The site on this cupredoxin domain-containing protein from Geodermatophilaceae poses a mixed chemical problem. Mostly loops, it sets aromatic rings and prolines among polar groups, alongside an arginine-rich N-terminus. A binder has to cover the greasy surfaces while finding partners for the polar ones.

Target: MRRWRRGRGAAVAGVALLAVTAGCGGQQPGAARSSASRSVTVEADGTQVIALGETDQYRFTPEEPHVHPGPVRIDFRNTSTTNTHSLAFKPGGPTAEIPFVNPGEKKSIKFDIQTPGEYRFFCTFHESLGQRGVLVVDPS

Starting minibinder, 71 residues: QEIDFEEDKNGLLILTKEQMKEIIKRGRKIIKKRKVKNKKEKYKMLDSLEKQLDKMETFYLSKNMYEYLLQ

Folding the sequences together gives this model.
Amino acid sequence: MRRWRRGRGAAVAGVALLAVTAGCGGQQPGAARSSASRSVTVEADGTQVIALGETDQYRFTPEEPHVHPGPVRIDFRNTSTTNTHSLAFKPGGPTAEIPFVNPGEKKSIKFDIQTPGEYRFFCTFHESLGQRGVLVVDPS
Amino acid sequence: QEIDFEEDKNGLLILTKEQMKEIIKRGRKIIKKRKVKNKKEKYKMLDSLEKQLDKMETFYLSKNMYEYLLQ
């Protein structure tokens, strides 16, 4: 069991919050939108955009988005009327996080990821209720 | 005045219900006392978290969120 207090060995924090208006994700022909990964679109600059949502059942949608190595943006839309949510990765994943998103709001994070693998993410408030997902980075 | 939190192996702070109540209380006090950015956003988030207190006995909070609430 580890104990923590503010100020002990703390690197001053992460700046990692960007608010970015994602275009409606119709960049590719409609075929890409019909696939199992239609919540992931690729912008002209190569950025892989994950449209992440929350259902009222404390679950991310999608729960297992797929990308390839390269730049990623997650656009999280909180459609709950009452619950604040968040988005963080387990250690070994991206350090970018969304500390909170209030009901009806949306927020985004960007990061670059080069190593194929599975990167677990979760809502820090509701993980115990099952609000988790896995970012799958497929080989190029 | 500092709270000692348990920390999980992933770096998350583990809070009891009582600790979460205290954090909400301190966050509201800071907003009232200080010239904080995004007051309305912070109040909305604190109110939402307070409504969750009866649903769970254990809460998780990132260190960044803790700092955001108490700055």

All structures and binding outcomes here are predicted from modeled complexes, not measured. Each variant is compared with the baseline, the best design so far. Mutations are always in the binder, and target residues are identified as such.

## Variant 1

Problem: What does E7D+M45S do by shortening side chains in strand 1 and helix 2?

Solution: It scores below the baseline. E7 lay against target R2, pairing backbones with it, while M45 covered target F100. Serine probably cannot replace that nonpolar cover, but the variant has no reliable pose to confirm this.

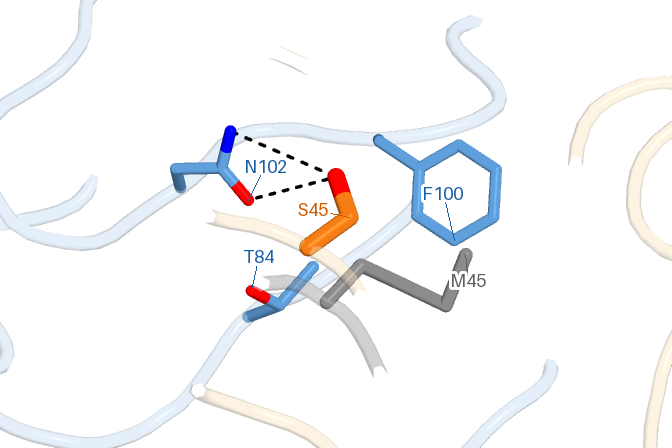
M45S near target T84, F100 and N102, with the old side chain gray, the new one orange and target residues blue. Throughout, dashed lines are the polar contacts of just the one model drawn; a bond that most other predictions lack is treated as absent in the text.

## Variant 2

Problem: How does L49M+Y68W, in helices 2 and 3, fare?

Solution: Predicted affinity falls sharply. L49 rested on target F125 and Y68 on target F100. Both replacements are hydrophobic, so shape may be the difficulty, though their placement is uncertain.

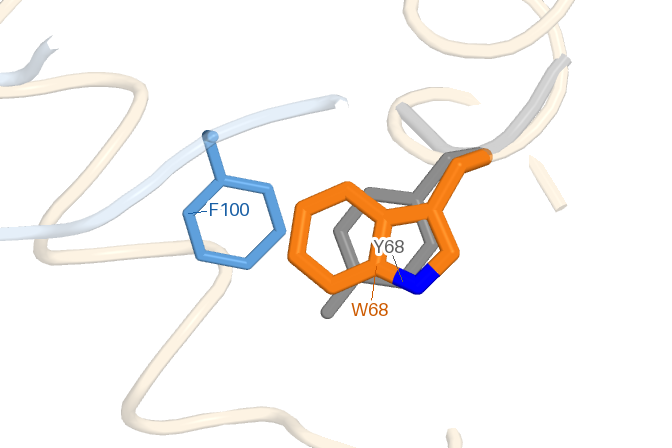
Y68W overlaid on the baseline pose beside target F100.

## Variant 3

Problem: What follows from the strand mutations E7Y+Y60F?

Solution: The pair is predicted to be very damaging. E7 loses its charge beside target R2, and Y60, which only grazed target T124 and F125, loses its hydroxyl. Without a dependable pose, the cause remains open.

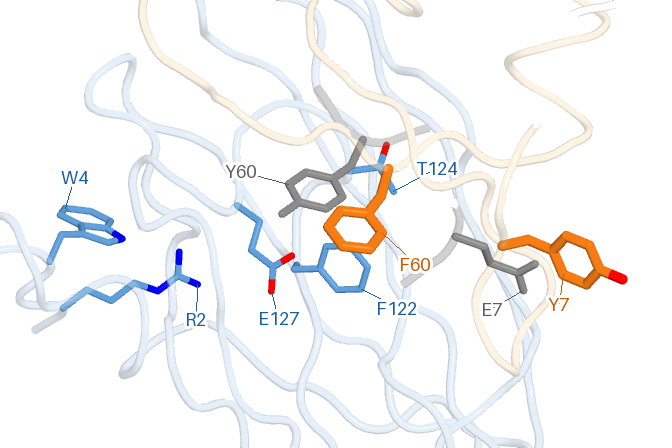
E7Y and Y60F with target R2, W4, F122 and T124.

## Variant 4

Problem: What is the effect of L12M+M56G, in strand 2 and a loop?

Solution: Predicted affinity rises greatly, and this becomes the baseline. L12 touched target F122 and T124, whereas M12 keeps only T124. M56 lay on target H126 and L129, while G56 just skims target S128 and L129.

These reduced contacts do not explain the gain. Glycine may let the loop settle differently, since neighboring binder E57 gains a backbone hydrogen bond to target S128. Binder K9 also reaches target P91.

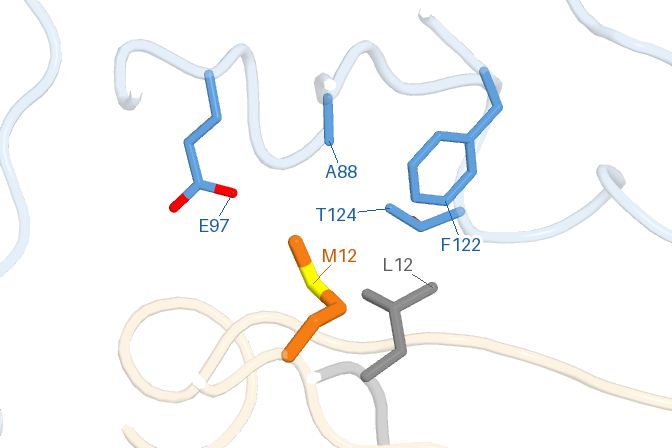
L12M among target A88, E97, F122 and T124.

## Variant 5

Problem: How does S48N+M65L, in helices 2 and 3, compare?

Solution: It scores above the baseline and is carried forward. N48 keeps a hydrogen bond to target T84 but gives up serine's bonds to the target backbone. L65 retains methionine's contacts with target P99 and F100 and adds F125, while binder N64 regains a hydrogen bond to target E97. Branched leucine may suit this nonpolar patch, although neither mutation is tested alone.

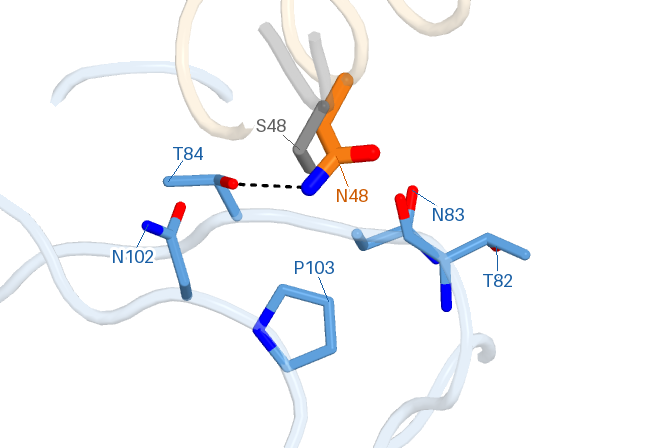
S48N beside target T82, N83 and T84.

## Variant 6

Problem: What happens with M12N+K55S, in strand 2 and a loop?

Solution: The combination is predicted to be highly deleterious. M12 leaned on target T124 and K55 on target L129. Short polar replacements plausibly remove useful hydrocarbon surface, but no clear pose emerges.

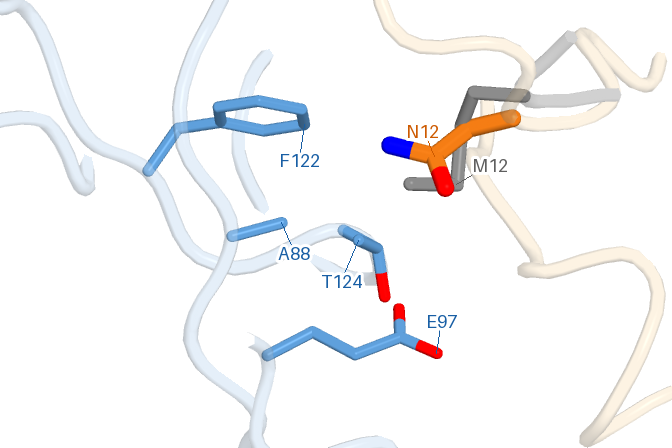
M12N overlaid on the baseline pose near target A88, F122 and T124.

## Variant 7

Problem: What comes of adding positive charge to helices 2 and 3 with L49R+N64K?

Solution: The variant scores far below the baseline. The binder shifts, with R49 trading leucine's contact on target F125 for a salt bridge to target E118. K64 leaves target E97 for D138, and binder K9, M12 and M20 lose contacts. The new charge pairing apparently cannot repay the lost packing.

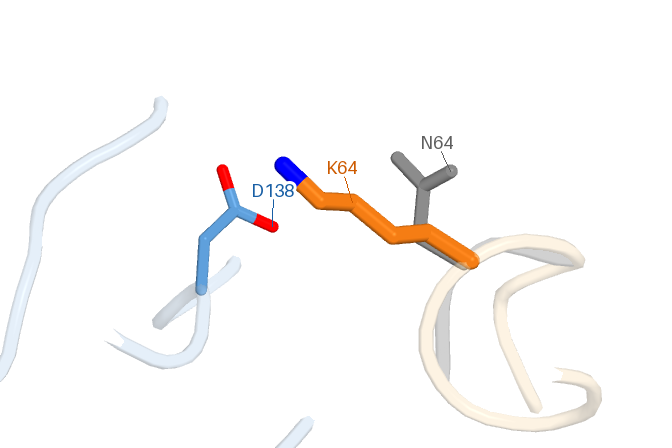
N64K near target D138, with the old binder overlaid on the new pose.

## Variant 8

Problem: What does F5Y+L49I change, in the N-terminal loop and helix 2?

Solution: It is predicted to be neutral, so the baseline stays. I49 preserves leucine's contact with target F125, as suits a similar branched hydrocarbon. In a shifted pose, Y5 leaves target W4 and only brushes target R5 through R8. Binder Q52 switches its hydrogen bond from target H126 to Y58.

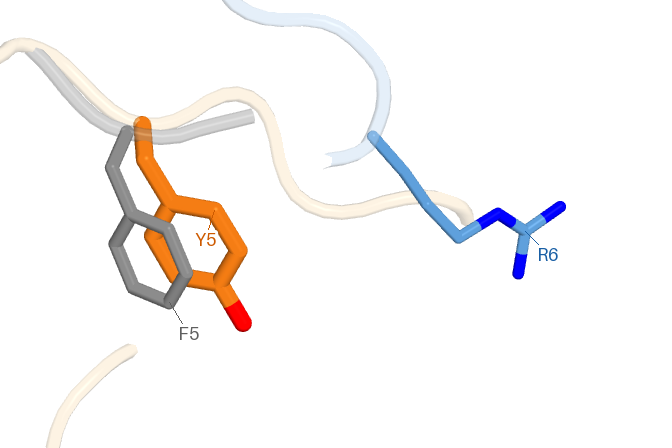
F5Y near target R6, with the old binder overlaid on the new pose.

## Variant 9

Problem: How does E41I+Q71T, in helix 2 and at the C-terminus, perform?

Solution: Predicted affinity falls steeply, and the pose is unresolved. E41 contacted target F100 and N102 but sat near the like charge of target E105. Q71 hardly met the target. Removing that likely repulsion is evidently not enough in this pairing.

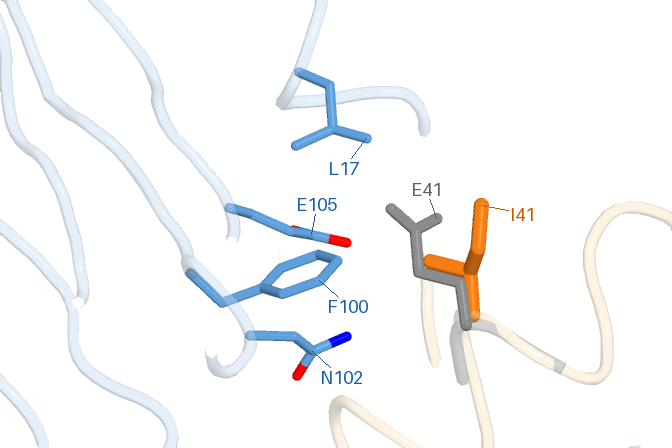
E41I overlaid on the baseline pose near target F100, N102 and E105.

## Variant 10

Problem: What results from the adjacent helix 3 mutations N64L+L65M?

Solution: They are predicted to be severely damaging. L64 cannot make asparagine's hydrogen bond to target E97 and touches target A16 instead. M65 keeps target P99 and F100 but loses F125. Either loss could matter.

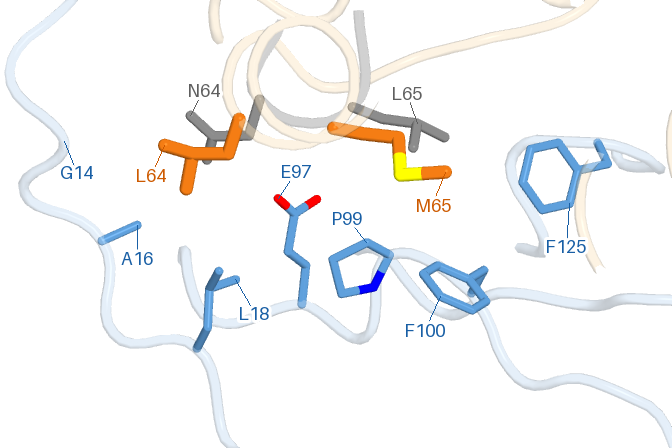
N64L and L65M with target A16, E97, P99, F100 and F125.

## Variant 11

Problem: What do two aromatic rings in helix 2, E41F+K44Y, bring?

Solution: The pair is predicted to be strongly advantageous and becomes the baseline. F41 lies on target N102 and P103, giving up glutamate's contact with target F100 and its charge near E105. Y44 covers target T82 and P103, where lysine touched N102.

Aromatic faces often stack well on proline, which may explain the joint gain. The pose also shifts, bringing binder M45 onto target F125 and giving binder N10 and N48 hydrogen bonds to the target backbone.

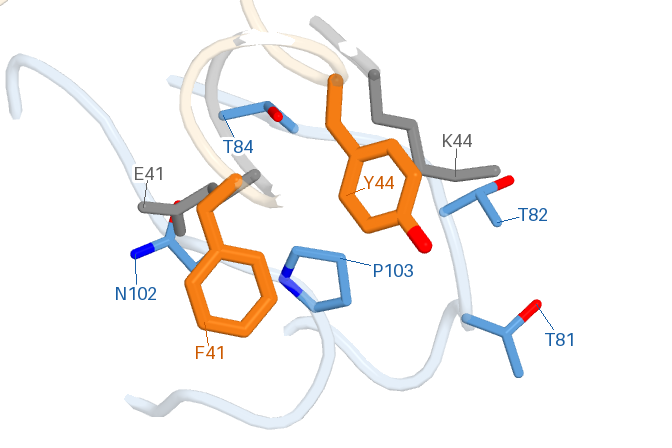
E41F and K44Y near target T82, N102 and P103, with the old binder overlaid on the new pose.

## Variant 12

Problem: How do the conservative helix 3 mutations L65I+Y68F fare?

Solution: The variant scores far below the baseline. I65 adds target P99 and T124 to leucine's F100 and F125, and F68 stays on target F100. However, the binder moves: its N10 loses hydrogen bonds to the target backbone, and its F41 leaves target N102. Extra local packing may come at the expense of the wider fit.

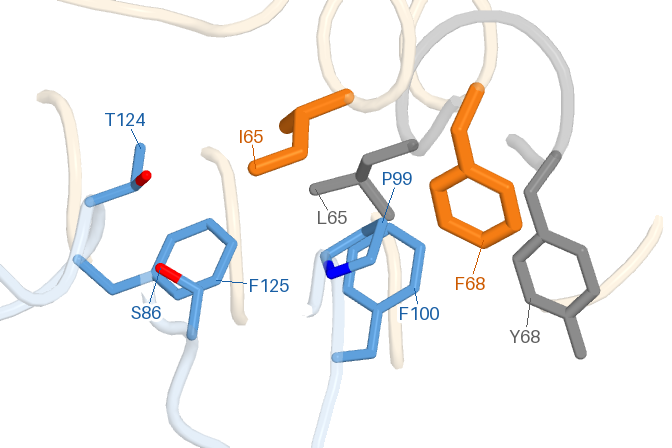
L65I and Y68F with target P99, F100, T124 and F125.

## Variant 13

Problem: What does F5Y+F41M do in the N-terminal loop and helix 2?

Solution: Predicted affinity falls a long way. Y5 loosens phenylalanine's contact with target W4, and M41 abandons target N102 and P103 for T84. Since F5Y was tolerated in an earlier pairing, losing the ring at 41 is the likelier cause.

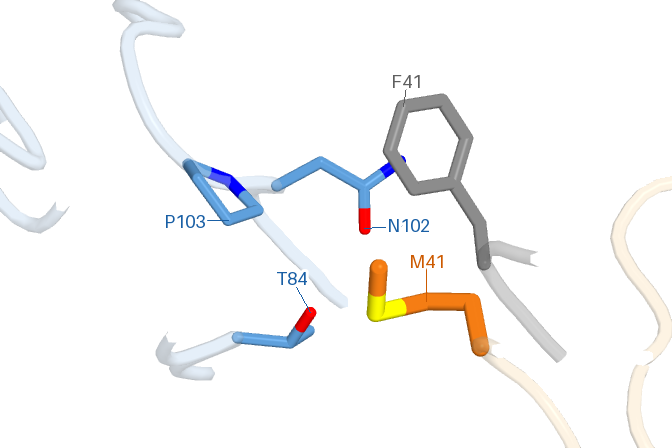
F41M with target T84, N102 and P103.

## Variant 14

Problem: What is the outcome of E6A+K51R, in strand 1 and helix 2?

Solution: It is predicted to be very deleterious and yields no trustworthy pose. Alanine cannot form E6's salt bridge with target R3. Arginine keeps K51's charge but may not reproduce its hydrogen bonds to target Y58 and N83.

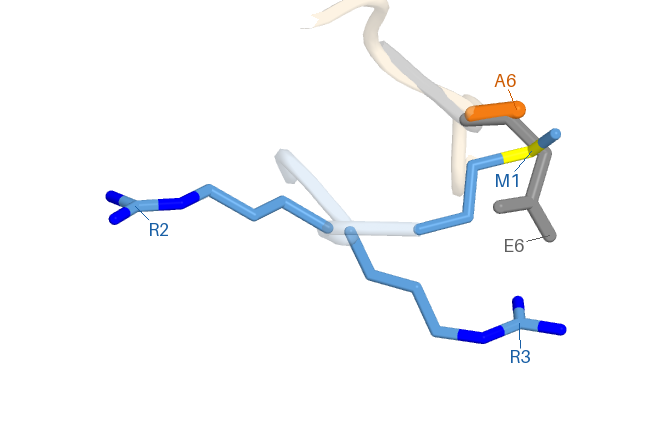
E6A overlaid on the baseline pose near target M1, R2 and R3.

## Variant 15

Problem: What happens when L13R+Y60R places arginines in strands 2 and 3?

Solution: It scores far below the baseline. L13 sat against target W4 and Y60 against target F122. Charged groups may suit these contacts poorly, especially near the target's own arginines, but the pose is too uncertain to tell.

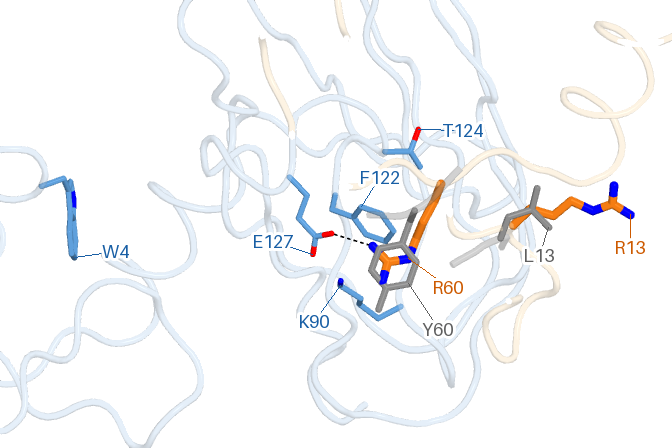
L13R and Y60R with target W4, K90, F122 and T124.

## Variant 16

Problem: How does E6I+K63I, in strand 1 and helix 3, compare?

Solution: Predicted affinity falls heavily, with no convincing pose. Isoleucine removes the charge that paired E6 with target R3, and it also replaces the long K63 side chain that lay along target W4. Both variants lacking E6 fare badly, which suggests, without isolating it, that the salt bridge matters.

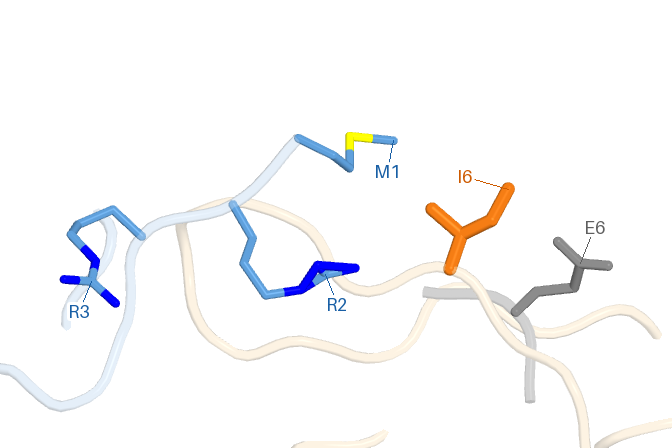
E6I near target M1, R2 and R3.

## What the target wants

The best design is variant 11, carrying L12M+M56G+S48N+M65L+E41F+K44Y. It scores far above the start and has a confidently predicted interface.

Its sequence: QEIDFEEDKNGMLILTKEQMKEIIKRGRKIIKKRKVKNKKFKYYMLDNLEKQLDKGETFYLSKNLYEYLLQ

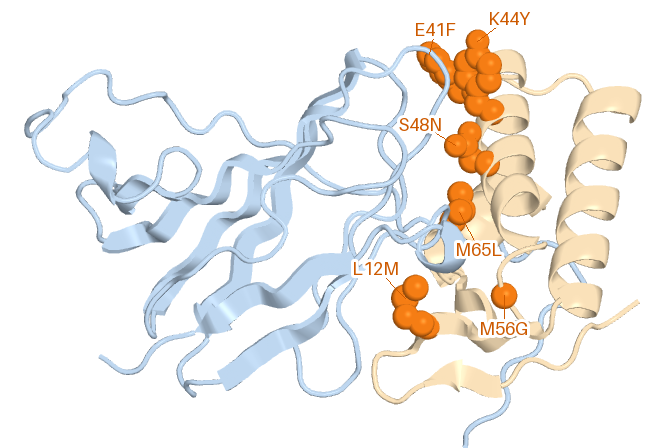
The final complex, with the target pale blue, the binder pale orange and the mutated side chains as orange spheres.

Because the mutations come in pairs, preferences at single positions are inferences. The predictions favor aromatic rings at binder positions 41 and 44 against target P103, and M45, L49, L65 and Y68 over target F100 and F125. Isoleucine appears tolerable at 49. They also favor glycine at 56 together with methionine at 12, and keeping L13 and K63 on target W4 and Y60 on target F122.

Around this packing, the favored design supplies matched polar partners: binder E6 for target R3, N10 for the target backbone, N48 and K51 for the loop around target N83, and N64 for target E97.

The predictions argue against putting charges or short polar residues on the nonpolar contacts, removing the acid at 6, and replacing the ring at 41. Even conservative swaps in helix 3 call for caution, since they can accompany a shift of the whole binder.